# Design review: a three-helix minibinder against a DUF3856 domain-containing protein

The target is a DUF3856 domain-containing protein from Candidatus Termiticorpusculum sp.; the sequence shown may be one domain of it.

Target sequence: MNTAQILSEMQQALRDAEALFHSGDYTGSAECYTHALTLSASLPNDTPFDRSRFEASCQAGLSAVFGRLDKPFESFAAANKALVFYEANGEQYPADIGRWLMAIVNQGTALAAFHCFDDAHAAFRRAKELFISKGLDTPQNKTWLTMVEGNITTLSAHLAKEGGS

Starting binder sequence: EEDVEEIVEEFLELAKNDPEFYKRIKKILKNFGLIDDFDDDFDEEEFEKLLKKLMKIFSRKVKKGKKLYAFEF

Here is the predicted structure of the unmutated complex.
Amino acid sequence: MNTAQILSEMQQALRDAEALFHSGDYTGSAECYTHALTLSASLPNDTPFDRSRFEASCQAGLSAVFGRLDKPFESFAAANKALVFYEANGEQYPADIGRWLMAIVNQGTALAAFHCFDDAHAAFRRAKELFISKGLDTPQNKTWLTMVEGNITTLSAHLAKEGGS
Amino acid sequence: EEDVEEIVEEFLELAKNDPEFYKRIKKILKNFGLIDDFDDDFDEEEFEKLLKKLMKIFSRKVKKGKKLYAFEF
């Protein structure tokens, strides 16, 4: 398979993974993201293509997929891999804001599952701050903001109980 | 399952290359009573054993109560 075919197939695998996720086929979605990552890794290093950005997109998606599969260890690993990229580069790619926010929220969700309530709380606050700073607090996106604020409230309650005697 | 070995290897690689990830894993291990001292460093074999114990804790629980939602934008 030549380079042009591999580039076409990995982009299609990314699209297929997203479609499967939205249709509720989380196992199929995970397989497609993993396939896209395998294809990306097979490309020569001198290929004129942003491998790190593509792989961060796949890892952000996997963090959501594994969250839906109730696999917090896998979700946490994927979220952390994506955030290595987005923490360094996310401001340069405004089109990726949804995936950056997704990785932060899923990192926070996994941290909460691991009883790291202070770190989870910080993650959801960071996601909210980034969301607002990018002007995304519109009526179309209100459900997302309500979810994040609800998570912040829940985590604040956990932290208040831990601080009490 | 065989998936346990795969994720343990992935965590090991992340911990070697990301000090913040390693720090968070140690915090998780302490939260579940698997280590007493946050500042201990572990060799690779000990880290694997601790991760497997942590994963066993999560495999035993029936999930009840509130969940935080994963985000898809």

All structures and effects described here were computed, the effects from scores of the modelled interface, and none was measured by experiment.

## Trial 1: Ile7Ala, Phe11Met, Phe21Trp

In helix 1 of the binder, Ile7 packed on target Phe73 and Glu74, and Phe11 on target Phe73, Phe76 and Ala77. In helix 2, Phe21 covered target Phe76 and Asn80. All three were replaced together.

For binding to the target, this combination was predicted to be strongly detrimental. The model could not place the variant reliably, so no new contacts can be described. Trimming the greasy surface at positions 7 and 11 may have contributed, but the three effects cannot be separated. The parent sequence was kept.

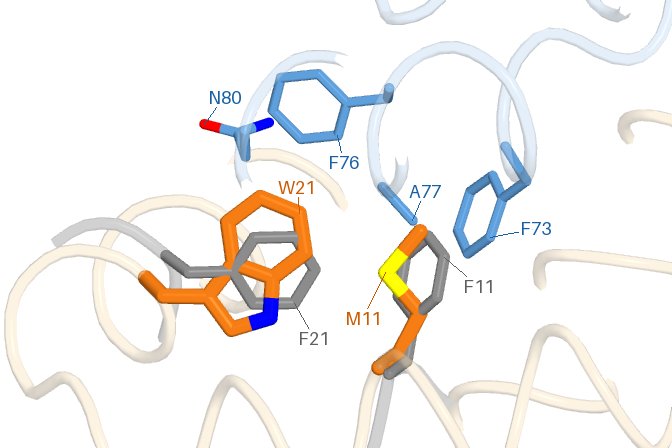
Phe11Met and Phe21Trp, with the old side chains in gray, the new ones in orange and target residues Phe73, Phe76, Ala77 and Asn80 in blue. Dashes in these pictures mark polar contacts in a single prediction; the description keeps to bonds found in a majority of the models.

## Trial 2: Lys27Val, Glu72Ile

Lys27, in helix 2, packed on target Cys116 and formed salt bridges with target Asp118 and Asp119. Glu72, in the C-terminal loop, made only slight contact with target Phe21 and Met102.

In this variant, the predicted bond with the target was weaker than in the parent sequence, which therefore stayed in place. Val27 still met Cys116 but could not pair with the aspartates, while Ile72 found no lasting contact. The lost charge pairing may have mattered, although the whole pose also shifted.

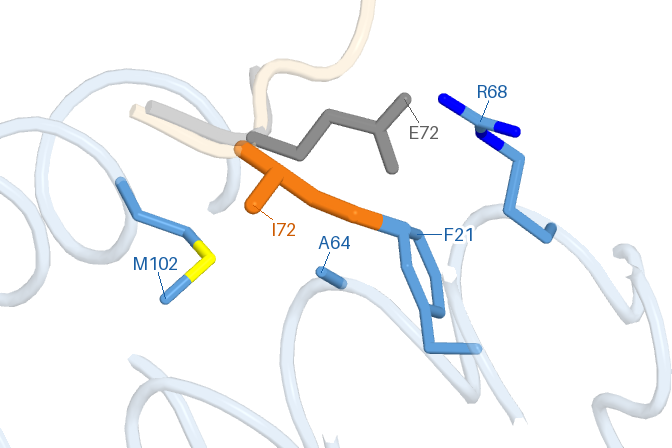
Glu72Ile, shown with target residues Phe21, Ala64, Arg68 and Met102.

## Trial 3: Glu10Trp, Asn31Thr

Glu10, in helix 1, held a salt bridge with target Lys81. Asn31, near the end of helix 2, hydrogen-bonded through its side chain to the backbone of target His115.

The two substitutions left the binder a much weaker one by prediction, and neither was carried forward. No dependable pose emerged, so the new contacts are unknown. Trp10 cannot offer Lys81 a negative charge, which is one plausible cause; the share due to Thr31 is unresolved.

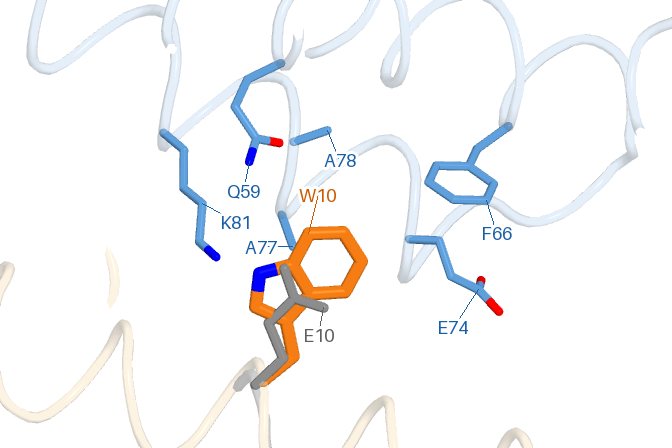
Glu10Trp, shown with target residues Gln59, Phe66, Glu74, Ala77, Ala78 and Lys81.

## Trial 4: Asp18His, Phe32Tyr, Leu54Glu

Asp18, in the loop between helices 1 and 2, grazed target Val84. Phe32, in helix 2, packed on target Phe114 and His115, and Leu54, in helix 3, on target Phe73.

Following these substitutions, predicted binding to the target was greatly reduced, and the parent sequence remained. His18 packed on Val84, and Tyr32 kept both neighbors while adding a hydrogen bond to the backbone of Phe114. Glu54 lost its hold on the target. Placing a charge where a greasy side chain had met Phe73 is the likeliest cause, though the trial does not isolate it.

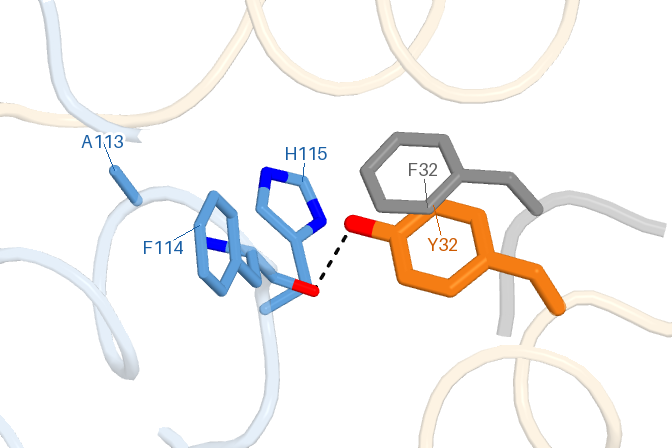
Phe32Tyr, shown with target residues Ala113, Phe114 and His115.

## Trial 5: Phe32Leu, Glu72Asp

This variant again altered Phe32, which lay against target Phe114 and His115, and Glu72, which lightly met target Phe21 and Met102.

The modelled binder held the target far more weakly than the parent sequence, which was retained. Its pose was too uncertain to read contacts from. Leucine is smaller than phenylalanine and lacks an aromatic ring, so poorer cover over Phe114 is a reasonable suspicion, no more.

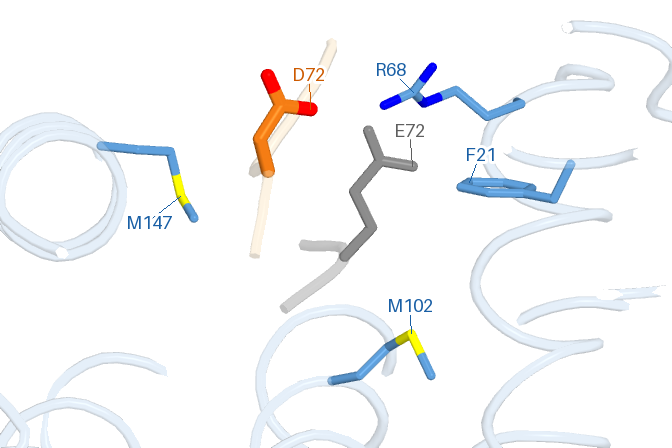
Glu72Asp, laid onto the earlier design's pose, with target residues Phe21, Arg68, Met102 and Met147.

## Trial 6: Phe21Leu, Ala70Leu

Phe21, in helix 2, packed on target Phe76 and Asn80. Ala70, in the C-terminal loop, touched target Val105 and Asn106 only lightly.

For binding to the target, the pair was predicted to be strongly detrimental, and the parent sequence stood. Leu21 kept Phe76 but lost Asn80, consistent with its smaller size. Leu70 gained packing on Thr109, and binder Phe71 reached Asn151, yet binder Phe73 let go of Asn141. These modest shifts do not fully explain so large a loss.

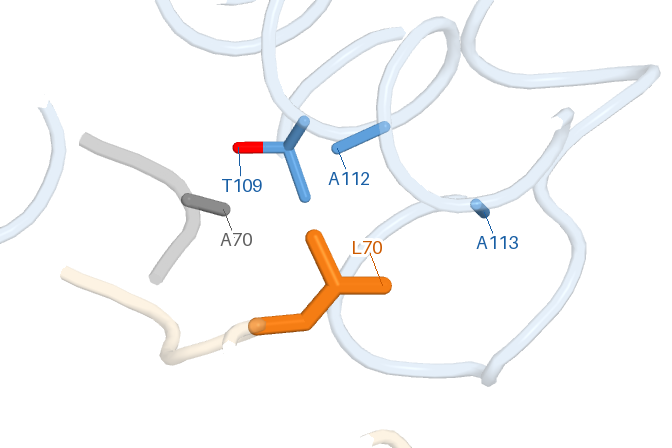
Ala70Leu, with the old binder laid onto the new pose, beside target residues Thr109, Ala112 and Ala113.

## Trial 7: Phe21Leu, Ile28His

Phe21, with its contacts to target Phe76 and Asn80, was changed to leucine again, this time alongside Ile28, a helix 2 residue packed on target Phe114.

In the resulting variant, the bond with the target was predicted to be much weaker than in the parent sequence, so neither change was kept. The model offered no trustworthy placement. A polar histidine probably suits the greasy face of Phe114 less well than isoleucine, but Leu21 may be equally to blame.

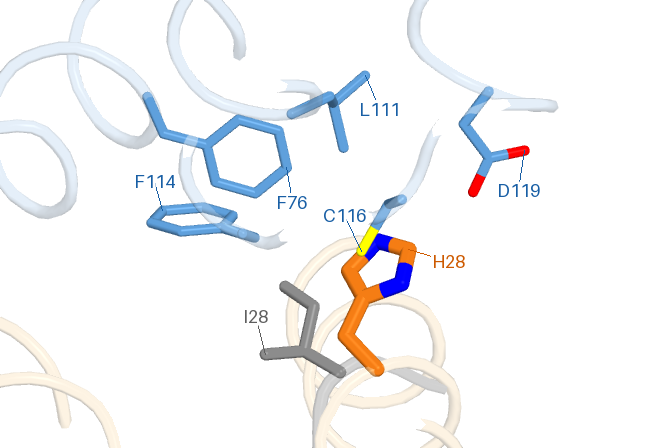
Ile28His, shown with target residues Phe76, Leu111, Phe114, Cys116 and Asp119.

## Trial 8: Glu10Gln, Asn31Gln, Phe32Tyr

Three contact residues changed: Glu10, bridged to target Lys81; Asn31, bonded to the backbone of target His115; and Phe32, packed on target Phe114 and His115.

These substitutions left an equally good binder by prediction, and the parent sequence was not replaced. Gln10 exchanged the salt bridge for a hydrogen bond to Lys81. Gln31 made only slight contact with Phe114 and His115, while Tyr32 bonded to the backbone of Phe114 and packed on its ring. The new polar contacts may have offset the lost ones.

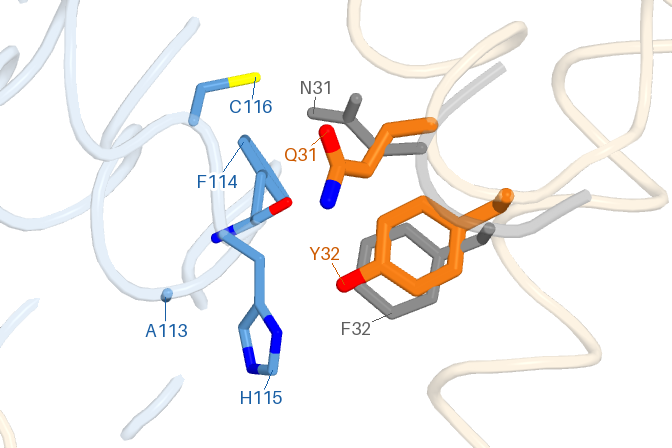
Phe32Tyr and Asn31Gln, shown with target residues Ala113, Phe114, His115 and Cys116.

## Trial 9: Glu10Asp, Leu14Phe

Both residues lie in helix 1. Glu10 paired with target Lys81, and Leu14 packed on target Ala77 and Lys81.

Following the double substitution, predicted binding to the target was essentially unaltered, and the parent sequence was retained. Asp10 preserved the salt bridge, as its matching charge would allow. The larger Phe14 kept its neighbors and added Asn80, but elsewhere Arg24 lost its packing on Phe76.

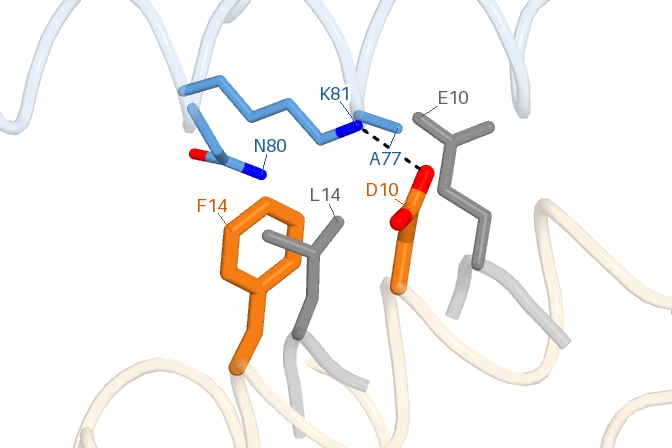
Leu14Phe and Glu10Asp, shown with target residues Ala77, Asn80 and Lys81.

## Trial 10: Phe11Trp, Asp18Asn

Phe11, in helix 1, packed on target Phe73, Phe76 and Ala77. Asp18, in the loop after that helix, just reached target Val84.

This variant was predicted to bind more strongly than the parent sequence and became the new parent. Trp11 packed on Phe73, Phe76 and Phe114 and hydrogen-bonded to the backbone of Phe73. Asn18 touched Val84 as lightly as before. The larger aromatic surface of Trp11 is therefore the likelier source of the gain, though Asn18 was never tested apart from it.

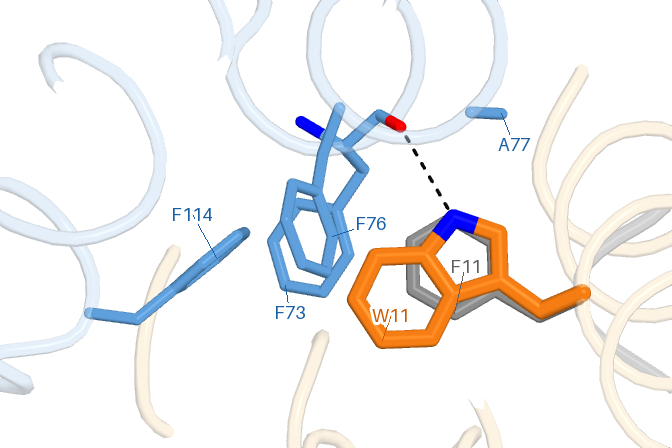
Phe11Trp, shown with target residues Phe73, Phe76, Ala77 and Phe114.

## Trial 11: Lys66Asp, Ala70Met, Phe71His

All three sites lie in the C-terminal loop. Lys66 brushed target Thr154 and His158, the backbone of Ala70 hydrogen-bonded to target Arg68, and Phe71 packed on target Val105 and Trp144.

For binding to the target, the set was predicted to be neutral, and the parent sequence stayed. Asp66 hydrogen-bonded to His158, Met70 packed on Gly67, Arg68 and Thr109, and His71 bonded to Asn151 while packing on Val105, Met147 and Val148. Why these added contacts brought no net gain is not evident from the model.

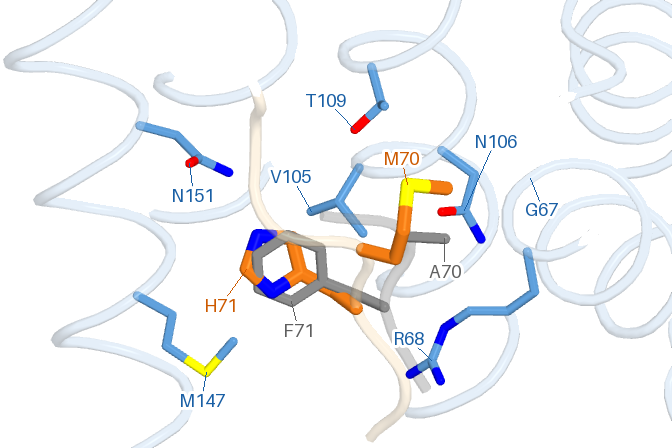
Phe71His and Ala70Met, shown with target residues Gly67, Arg68, Val105, Asn106, Thr109, Met147 and Asn151.

## Trial 12: Lys27Thr, Ala70Ser, Phe71Ile

Lys27 packed on target Cys116 and paired with target Asp118 and Asp119. Ala70 bonded through its backbone to target Arg68, and Phe71 packed on target Val105 and Trp144.

In this variant, the predicted bond with the target was about as strong as in the parent sequence, which was kept. Thr27 met only Cys116, Ser70 hydrogen-bonded to Asn106, and Ile71 packed on Trp144 and Met147. Loss of the Lys27 salt bridges was thus tolerated here, perhaps offset by the new loop contacts.

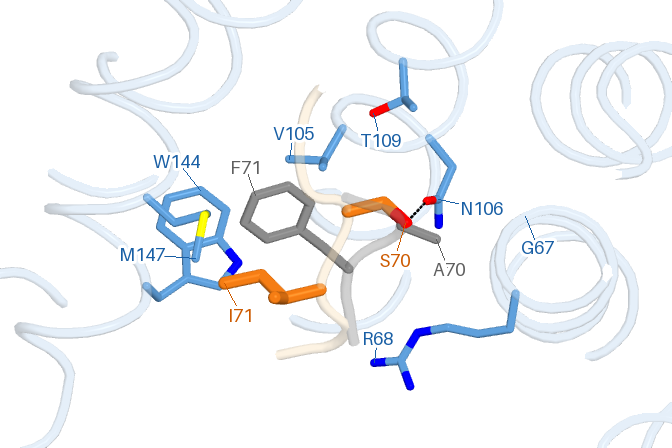
Phe71Ile and Ala70Ser, shown with target residues Gly67, Arg68, Val105, Asn106, Thr109, Trp144 and Met147.

## Trial 13: Leu14Glu, Lys27Arg, Leu68Ser

Leu14 packed on target Ala77 and Lys81, Lys27 on target Cys116 with salt bridges to target Asp118 and Asp119, and Leu68, in the C-terminal loop, on target Thr109, Phe124 and Asn151.

The three substitutions left a much weaker binder by prediction, and the parent sequence remained. No firm pose was obtained. Arginine keeps the positive charge of lysine, so the charged Glu14 beside Ala77 is a stronger suspect, but the trial does not settle it.

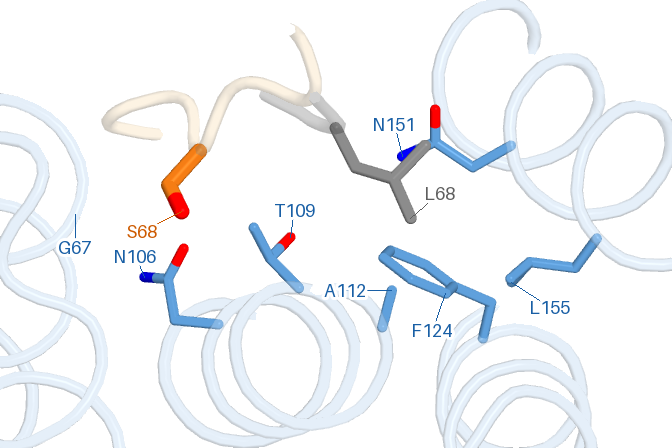
Leu68Ser, laid onto the earlier design's pose, with target residues Gly67, Asn106, Thr109, Ala112, Phe124, Asn151 and Leu155.

## Trial 14: Arg24Tyr, Leu68Ser, Glu72Leu

Arg24, in helix 2, packed on target Phe76 and Leu111. Leu68 covered target Thr109, Phe124 and Asn151, and Glu72 packed on target Phe21 and His22, with a hydrogen bond to His22.

Following these substitutions, predicted binding to the target was enhanced, and the variant became the new parent. Tyr24 kept its contacts and added Asp119, Leu72 packed on Met147, and Ser68 touched nothing steadily. The pose shifted, bringing binder Tyr69 onto Phe117. Greasy contact through Leu72 may have helped, but the gain belongs to the set.

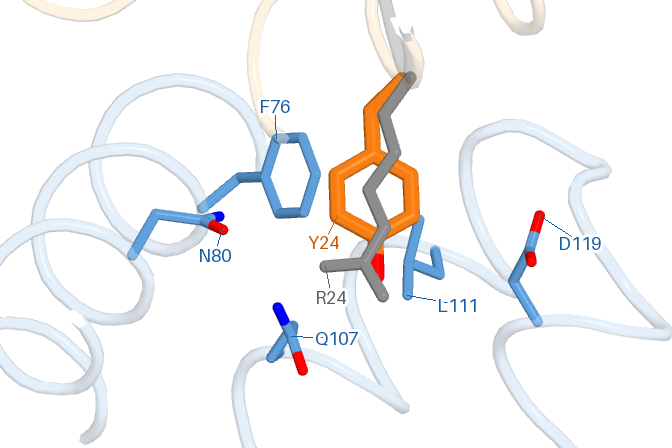
Arg24Tyr, shown with target residues Phe76, Asn80, Gln107, Leu111 and Asp119.

## Trial 15: Phe58Trp, Tyr69Trp, Phe73Ile

Phe58, in helix 3, packed on target Pro72, Phe73, Ala113 and Phe114. In the C-terminal loop, Tyr69 packed on target Phe117 and binder Phe73 on target Val105.

This variant was predicted to bind about as strongly as the parent sequence, which was retained. Trp58 kept every contact, and Trp69 added Ala112 and Ala113. Ile73 packed on Trp144 and Met147, with a backbone hydrogen bond to Arg68. Aromatic character survived at positions 58 and 69, which may explain the tolerance.

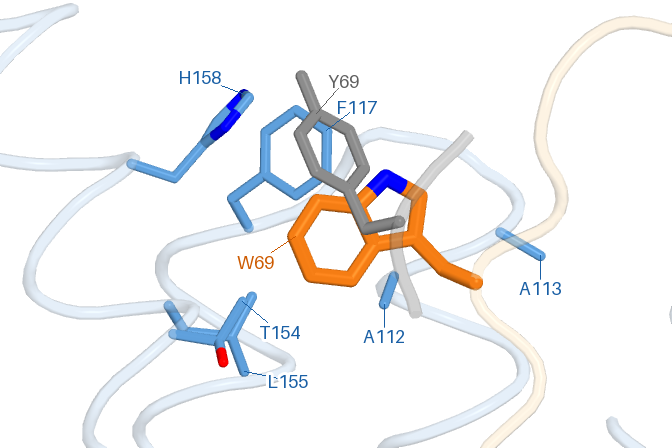
Tyr69Trp, shown with target residues Ala112, Ala113, Phe117, Thr154, Leu155 and His158.

## Trial 16: Glu10Asp, Asp40Ile

Glu10 packed on and paired with target Lys81. Asp40, in the loop between helices 2 and 3, had no steady contact with the target.

For binding to the target, the pair was predicted to be neutral, and the parent sequence was kept. Asp10 held the salt bridge, as an equal charge should, and Ile40 stayed clear of the target.

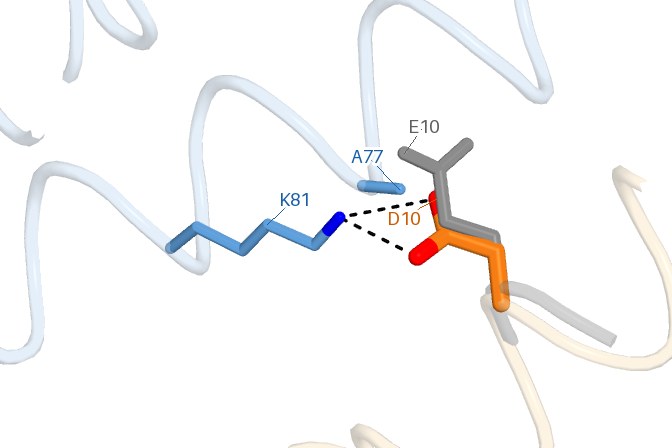
Glu10Asp, shown with target residues Ala77 and Lys81.

## Trial 17: Tyr24Arg, Ile28Leu, Phe73Val

Tyr24 packed on target Phe76, Leu111 and Asp119, Ile28 on target Phe114, and binder Phe73 on target Val105.

In this variant, the predicted bond with the target was about as strong as in the parent sequence, which stayed. Arg24 kept Phe76 and formed a salt bridge with Asp119, Leu28 moved to Cys116, and Val73 packed on Asn106. Asn31 lost its bonds to the backbone of Phe114 and His115. The new charge pairing may have helped balance that loss.

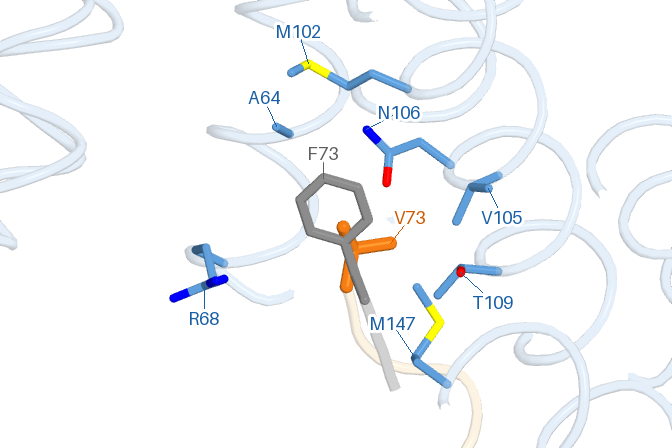
Phe73Val, shown with target residues Ala64, Arg68, Met102, Val105, Asn106, Thr109 and Met147.

## The best design

The best predicted binder was the variant from trial 14. It carries Phe11Trp, Asp18Asn, Arg24Tyr, Leu68Ser and Glu72Leu, and its predicted advantage over the starting sequence is large.

Final binder sequence: EEDVEEIVEEWLELAKNNPEFYKYIKKILKNFGLIDDFDDDFDEEEFEKLLKKLMKIFSRKVKKGKKSYAFLF

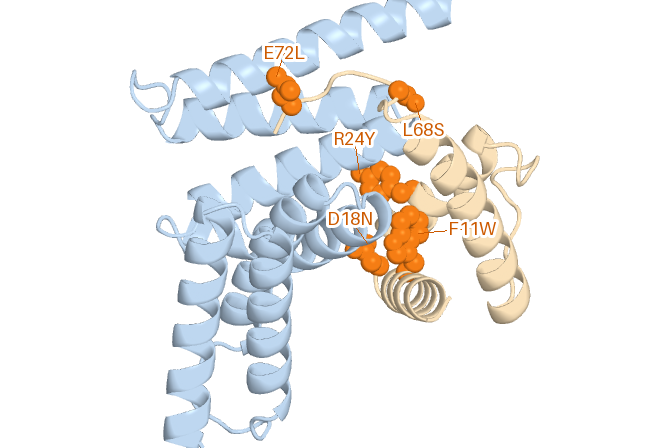
The whole final complex, with the target in pale blue, the binder in pale orange and the side chains that differ from the start as orange spheres.

## What this target wants from a binder

The predictions favor a broad greasy and aromatic surface against target Phe73, Phe76 and Phe114. Position 11 appears to want a large aromatic, with tryptophan the best seen. Phenylalanine is the safest choice at 21, since leucine and tryptophan appeared there only in much weaker variants, always with other changes. Position 58 accepts phenylalanine or tryptophan, and 32 phenylalanine or tyrosine. Leucine or isoleucine suits 28, leucine or phenylalanine suits 14, and leucine suits 54.

Around that core, position 10 should answer target Lys81 with glutamate, aspartate or glutamine. Asparagine at 31 can bond to the backbone near target His115, but glutamine was tolerated. Lysine at 27 pairs with target Asp119, yet threonine was also tolerated, so that charge looks useful rather than essential. Position 24 accepts tyrosine or arginine.

The C-terminal loop is more forgiving: several side chains at 70, 71 and 73 gave similar predictions. Leucine at 72 belongs to the best design, though its own share of the gain is unproven.

The predictions advise against glutamate at 14 or 54, histidine at 28 and tryptophan at 10. Each appeared only in a much weaker variant, but never alone, so these are cautions rather than rules.